Designing a Minibinder for a Bacillota Acyl-CoA Thioesterase

The target, an acyl-CoA thioesterase from Bacillota: MKEPFRAKQSEVAISNLMQPFQSNTYGKIHGGEIMKMMDNAAGIIAHRHCRTFIATARVDQMEFHIPISIGNLVICEGRLTYVGKHSMEVMVTVLVDDLDADSPLKVALTSYFTLVAIDKNGKPVPVPPLEVVTEEDKKLYEEGKARYLAYKASREEHS

The starting binder, 73 residues long: MTYSEEGNKKTLTHKFEKDGIEYYAKFTLTKSDDGIRKIDPEEHASSDDDDDLIAFFAYVKELLIGFLDIVDQ

A model of the two together, with the target as the first chain:
């Protein structure tokens, strides 16, 4: 097992100025466009942590708090929160900047993506450990572990 | 594939079988009175094989993207 990755490699931000071709006829950005950005952010974080092929294995409940419009700057932030034996959890937060307003960024959406590290044949491989330093890191790690264990329990009972 | 709308819920359900394995995906959008929209993905496969599960979720992800395009307006 290699040394744990540093915190700066466990975070990423992707931004995009929302264009008309990404919107519905009412000028609201398609939710699928936002999800593709979220998946990309999660994948980059997981890839940097493992340096292996990555597959998204699960997306938890998504909450859409505000609509996103043409011309908004969308900032998609990802943070690695928990690692299991072969899996990683990335908390993805979508922020919106209405460039015409002098106001704080607004949270539009948060979700948790679960990704699996795999080899070239699609077989799961071990994930390096995550360095947990601050009290916030610890809290997020424990919450992510709880989500993982709840998912495993649910799958085993229903399979 | 079945799509339905009832009250404050929009639901897409897709079930199929391949090579003896049963696959199930269900996406539910629920709109609360405060305007927040929650999307709950559910998926299940009758296989424990990692290759089957990984390939299945690649398909689930594409379905979810499509669902979000339809309902997130």
């Amino acid at each position: 097992m290699k040394e744990p990755f540093r915190a700066k490699q466990s975070e990423v931000a992707i931004s995009n100025l929302m264009q008309p071709f990404q919107s519905n006829t009412y000028g609201k950005i398609h939710g699928g466009e936002i999800m593709k950005m979220m998946d990309n952010a999660a994948g980059i974080i997981a890839h940097r942590h493992c340096r292996t092929f990555i597959a998204t294995a699960r997306v938890d409940q998504m909450e859409f708090h505000i609509p996103i419009s043409i011309g908004n700057l969308v900032i998609c932030e990802g943070r690695l929160t928990y690692v299991g034996k072969h899996s990683m959890e990335v908390m993805v937060t979508v922020l919106v900047d209405d460039l015409d307003a002098d106001s704080p960024l607004k949270v539009a959406l948060t979700s948790y993506f679960t990704l699996v590290a795999i080899d070239k044949n699609g077989k799961p491989v071990p994930v390096p450990p995550l360095e947990v330093v601050t009290e916030e890191d610890k809290k997020l790690y424990e919450e992510g572990k709880a989500r993982y264990l709840a998912y495993k329990a649910s799958r085993e009972e229903h399979s | 594939m079945t799509y339905s709308e009832e009250g404050n819920k929009k639901t897409l359900t897709h079930k199929f079988e391949k090579d003896g394995i049963e696959y199930y995906a269900k996406f539910t959008l629920t709109k609360s009175d405060d305007g927040i929209r929650k999307i709950d993905p559910e998926e299940h496969a009758s296989s424990d094989d990692d290759d089957d599960l990984i390939a299945f979720f690649a398909y689930v992800k594409e379905l979810l993207i499509g669902f979000l395009d339809i309902v997130d307006q």

At the site, the binder's fourth strand pairs with the backbone of target Met62 and Phe64. Its helix lies across target Thr56 through Val59 and the target helix bearing Gly32, Met35 and Asp39. Every structure and binding outcome here comes from computation, not measurement. Residues belong to the binder unless marked as the target's, and each mutant is built from and compared with the reference, the best design so far.

1. Q: What is the verdict on p.Phe57Leu with p.Leu64Ile: tighter, looser or the same? A: Much looser, by prediction. In the helix, Phe57 spans target Thr56 through Val59, whereas leucine reaches only target Ala57. Ile64 still meets target Met35 and Val59, so lost aromatic coverage is the likelier cause.

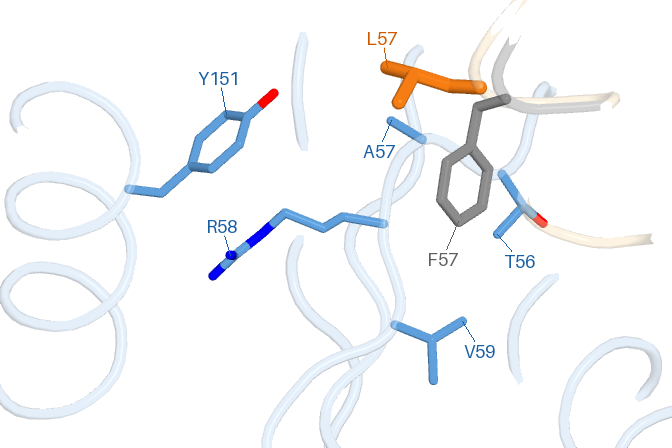
p.Phe57Leu beside target Thr56 through Val59, with the old side chain gray, the new one orange and target residues blue. Throughout, dashed lines are the polar contacts of just the one model drawn; only those that persist from model to model count as bonds in the text.

2. Q: Would p.Ile39Val with p.His44Tyr make the binder bind any differently? A: Yes, more strongly in the model. Val39 preserves the strand's backbone hydrogen bond to target Met62 and its contact with target Phe64. Tyr44, like histidine, rests against target His158, though no longer target Ser159. These contacts leave the gain unexplained. This mutant becomes the reference.

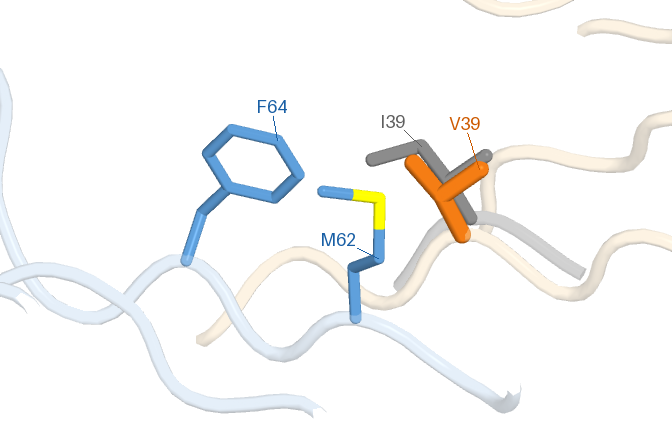
p.Ile39Val beside target Met62 and Phe64.

3. Q: True or false: p.Ile36Met with p.Ala45Phe weakens binding? A: True, predicted binding is far weaker. Both strand positions go from grazing the target to pressing against it, Met36 at target Glu63 and Phe45 at target Arg155. However, Asp72 loses its hydrogen bond to target Gly31, perhaps because the added bulk shifts the binder.

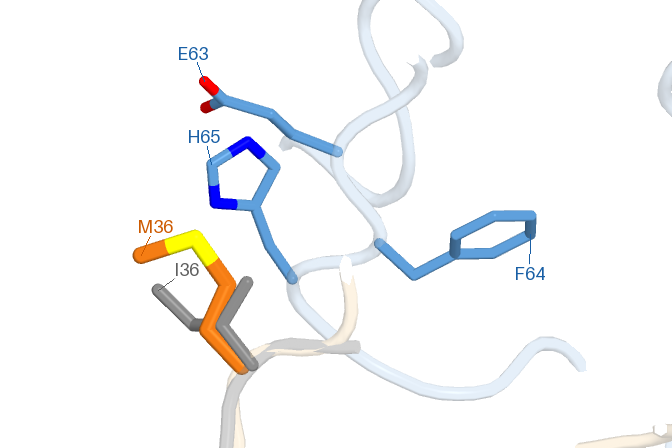
p.Ile36Met near target Glu63, Phe64 and His65.

4. Q: Would p.Asp48Lys with p.Phe57Tyr disrupt binding? A: Yes, severely in the prediction, which finds no reliable placement. Loop residue Asp48 forms a salt bridge with target Arg155, which lysine might repel. Tyrosine adds a hydroxyl that may fit poorly against the target strand. Either could be responsible.

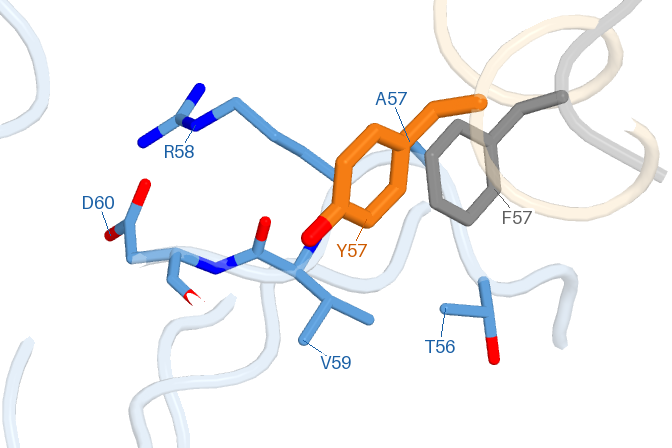
p.Phe57Tyr overlaid on the reference pose, near target Thr56 through Asp60.

5. Q: Tighter, looser or unchanged with p.Phe57Met and p.Lys61Ala? A: Far looser, as computed. Met57 keeps only target Ala57 among the ring's partners, and Ala61 cannot make lysine's salt bridge to target Asp39. The helix probably suffers from losing both packing and charge pairing.

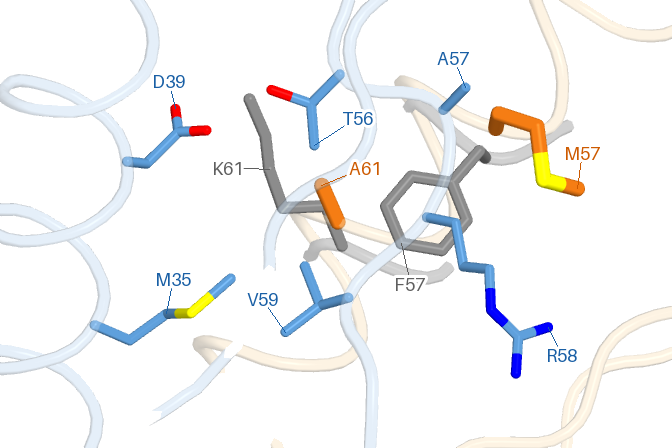
p.Phe57Met and p.Lys61Ala with target Met35, Asp39 and Thr56 through Val59.

6. Q: Would binding differ with p.Pro41Ala, p.Glu43Leu, p.Ile54Leu and p.Ile65Val? A: Yes, it is predicted to weaken. In the helix, Val65 keeps isoleucine's partners and Leu54 settles against target Gly122. The trouble may lie in the strand: Ala41 gives up target Asp60, Leu43 only skims target Ala57, and Lys38 and Asp40 release target Gln61.

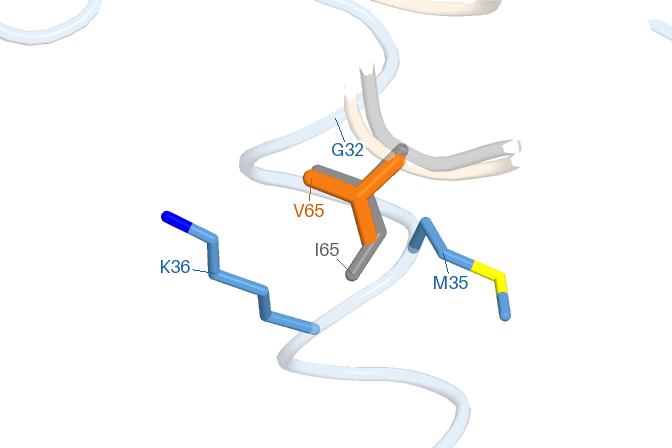
p.Ile65Val beside target Gly32, Met35 and Lys36.

7. Q: True or false: p.Asp48Lys, p.Ile54Leu, p.Phe57Tyr and p.Asp69Asn make a weaker binder? A: True, much weaker by prediction, with no dependable complex. The charge reversal facing target Arg155 and the added ring hydroxyl recur from mutant 4, suggesting a shared problem that the other two mutations do not repair.

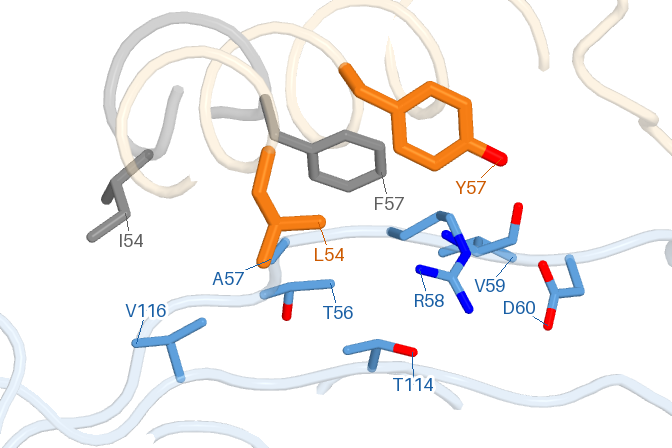
p.Phe57Tyr and p.Ile54Leu overlaid on the reference pose, near target Thr56 through Asp60 and Val116.

8. Q: Would p.Ile36Leu, p.Lys38Ser, p.Leu64Val and p.Ile65Val disturb binding? A: Yes, modelled binding falls sharply, and the binder's position becomes uncertain. In the reference, Leu64 and Ile65 both cover target Met35, Lys38 lies along target Gln61 and Glu63, and Ile36 is peripheral. Shortening three contacting side chains plausibly removes too much packing.

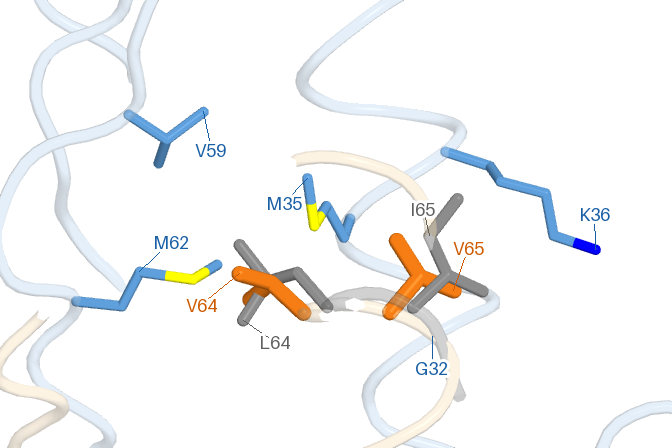
p.Ile65Val and p.Leu64Val overlaid on the reference pose, near target Gly32, Met35 and Val59.

9. Q: What is your call on p.Glu62Asp with p.Leu68Phe: tighter, looser or the same? A: Much looser in the model. Binder position 62 makes no lasting contact either way. Leu68 nestles among target Gly31, Met35, Met62 and Phe64, whereas phenylalanine loses both methionines, and Lys61 stops packing against target Asp39. The ring may be too bulky here.

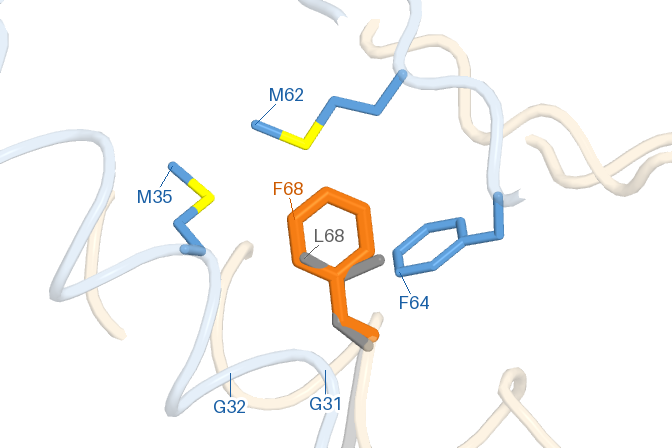
p.Leu68Phe among target Gly31, Met35, Met62 and Phe64.

10. Q: Would p.Asp40Pro, p.Ser47Tyr, p.Asp50Met and p.Phe57Lys change binding? A: Yes, weaker binding is expected. Pro40 loses the hydrogen bond to target Gln61, Tyr47 the one to target Arg155, and Met50 leaves target Pro124. Lys57 bonds to the backbone of target Ala57 but covers less of that strand, apparently too little compensation.

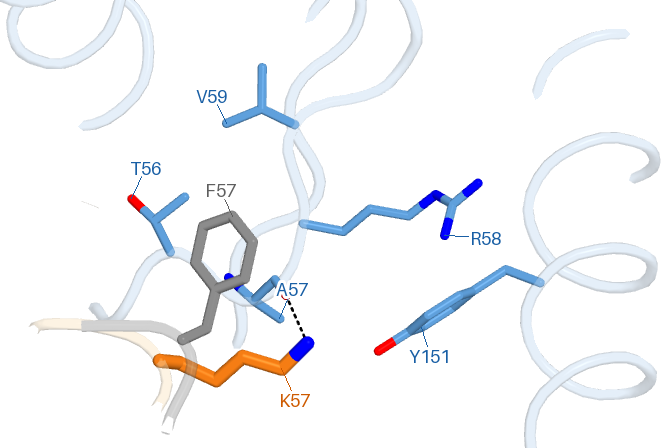
p.Phe57Lys near target Thr56 through Val59.

11. Q: True or false: p.Lys38Val, p.Asp40Asn, p.Leu53Lys and p.Phe57Trp reduce affinity? A: True, predicted affinity drops. Trp57 keeps phenylalanine's partners and adds a hydrogen bond to target Thr56. However, Val38 loses target Glu63, Asn40 loses the bond to target Gln61, and Lys53 brings positive charge close to target Arg155. Tryptophan therefore need not be the cause.

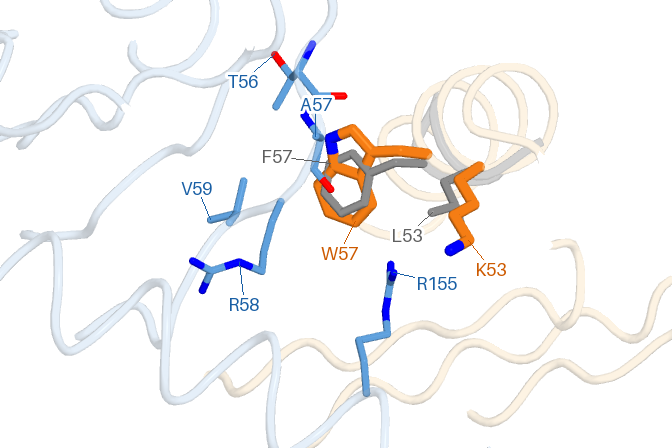
p.Phe57Trp and p.Leu53Lys with target Thr56 through Val59 and Arg155.

12. Q: Would p.Pro41Ala with p.Asp72Glu disrupt binding? A: No, computed binding looks about the same. Ala41 surrenders target Asp60, while Glu72, in the terminal loop, still hydrogen-bonds to target Gly31 and adds packing there and on target Phe64. Gains and losses may cancel, and the reference stays.

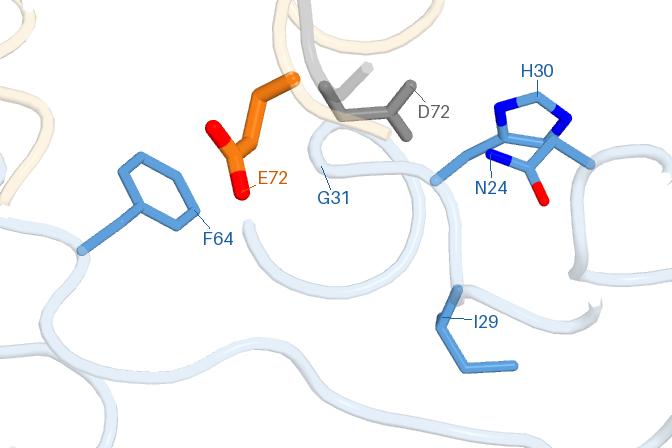
p.Asp72Glu near target His30, Gly31 and Phe64.

13. Q: Tighter, looser or unchanged with p.Ala45Glu, p.Asp50Tyr, p.Asp51Trp and p.Ile65Asn? A: Far looser by prediction, with no trustworthy arrangement to inspect. Large rings replace aspartates that touch target Pro124 and pair with target Lys123, Glu45 adds charge to the strand, and a polar amide replaces the hydrophobic cover on target Met35. Any of these could contribute.

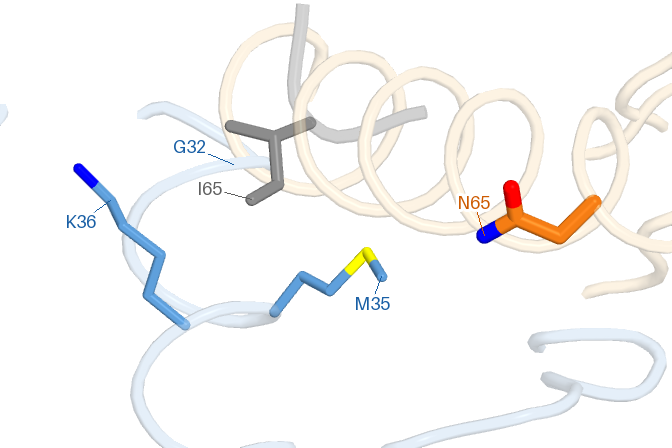
p.Ile65Asn overlaid on the reference pose, near target Gly32, Met35 and Lys36.

14. Q: Would the binder hold on any differently with p.Glu43Gln and p.Ala45Thr? A: Yes, more strongly, as modelled. Both strand positions start with only glancing contact. Gln43 now hydrogen-bonds to the backbone of target Ala57, and the Thr45 backbone to target Arg155. These bonds seem to outweigh some lost packing by Leu53 and Phe57. This mutant becomes the reference.

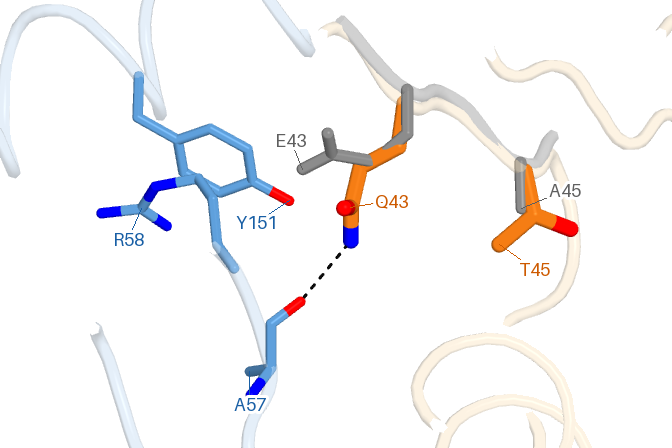
p.Glu43Gln and p.Ala45Thr with target Ala57, Arg58 and Tyr151.

15. Q: True or false: p.His14Phe with p.Asp69Asn weakens binding? A: True, and greatly, by prediction. Binder position 14, in the second strand, has no stable target contact before or after. Asn69, like aspartate, touches target His30 and bonds to target Gly32. The contacts do not explain so large a drop.

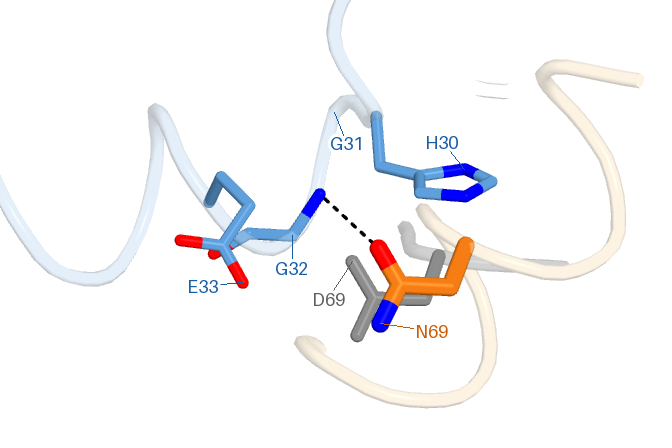
p.Asp69Asn beside target His30 through Glu33.

16. Q: Would p.Lys38Ala, p.Pro41Leu, p.Leu64Phe and p.Leu68Val upset binding? A: Yes, the computed loss is large. Leu41 gains a backbone bond to target Val59, and Phe64 retains leucine's partners. But Val68 no longer reaches target Met35 or Met62, and Ala38 and Asp40 let go of target Gln61. An underfilled hydrophobic patch is one plausible reason.

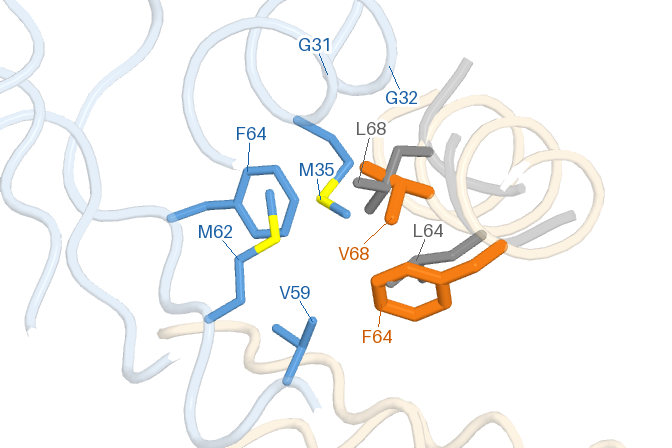
p.Leu68Val and p.Leu64Phe among target Met35, Val59, Met62 and Phe64.

17. Q: What is the verdict on p.Arg37Ile, p.Lys38Tyr, p.Tyr44Leu and p.Ile65Lys: tighter, looser or the same? A: Much looser in the prediction, which settles on no convincing complex. The strand mutations replace side chains resting on target Gln61, Glu63, Phe64, Arg155 and His158. Lys65 would also put a charge beside target Met35 and Lys36, probably an unfavorable setting.

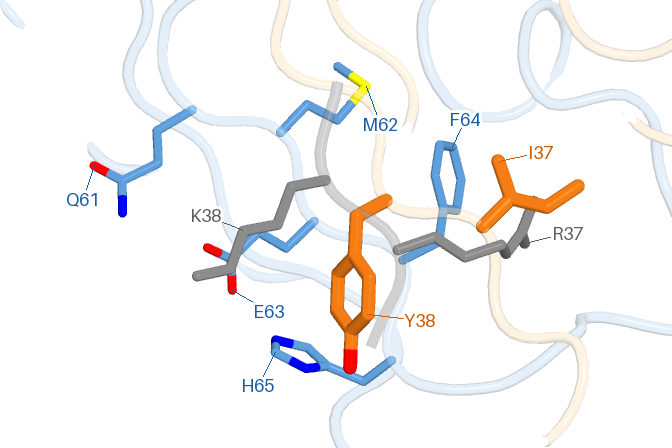
p.Lys38Tyr and p.Arg37Ile near target Gln61 through His65.

18. Q: Would binding differ with p.Lys15Glu, p.Pro41Thr, p.Ile54Leu and p.Asp69Asn? A: Yes, it is predicted to strengthen. Thr41 trades proline's contact with target Asp60 for a hydrogen bond to the backbone of target Val59. Leu54 moves from target Ala55 to target Ile118 and Gly122, Asn69 keeps the bond to target Gly32, and Glu15 has no lasting contact. Asp72 gains a bond to target His30, while contacts with target Gln61 disappear. The new bonds may help, but no mutation can be credited alone. All four are kept.

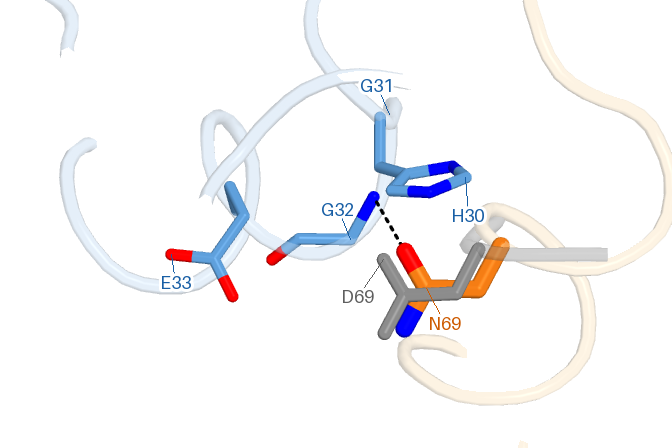
p.Asp69Asn with target His30, Gly31, Gly32 and Glu33.

Mutant 18 is the best design overall, predicted to bind far better than the start. It carries p.Lys15Glu, p.Ile39Val, p.Pro41Thr, p.Glu43Gln, p.His44Tyr, p.Ala45Thr, p.Ile54Leu and p.Asp69Asn.

Its sequence: MTYSEEGNKKTLTHEFEKDGIEYYAKFTLTKSDDGIRKVDTEQYTSSDDDDDLLAFFAYVKELLIGFLNIVDQ

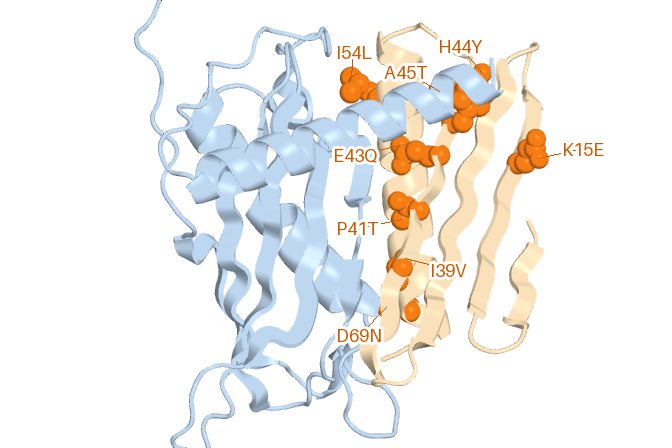
The final complex, with the target pale blue, the binder pale orange and side chains that differ from the start as orange spheres.

What does this target want from a binder? Because the mutations always come in groups, each preference is an inference. The predictions favor a strand paired to target Phe64 and Met62 through binder positions 37 and 39, followed by neutral polar side chains, Thr41 and Gln43, that bond to the target's backbone. They also favor surrounding target Arg155 with the Tyr44 ring, the Asp48 charge and the backbone of Thr45 and Ser47.

On the helix, they favor Phe57 against the target strand, Lys61 opposite target Asp39, and aliphatic Leu64, Ile65 and Leu68 around target Met35. They disfavor positive charge near target Arg155, nonaromatic replacements for Phe57, smaller or polar replacements for Ile65, and either shrinking or enlarging Leu68.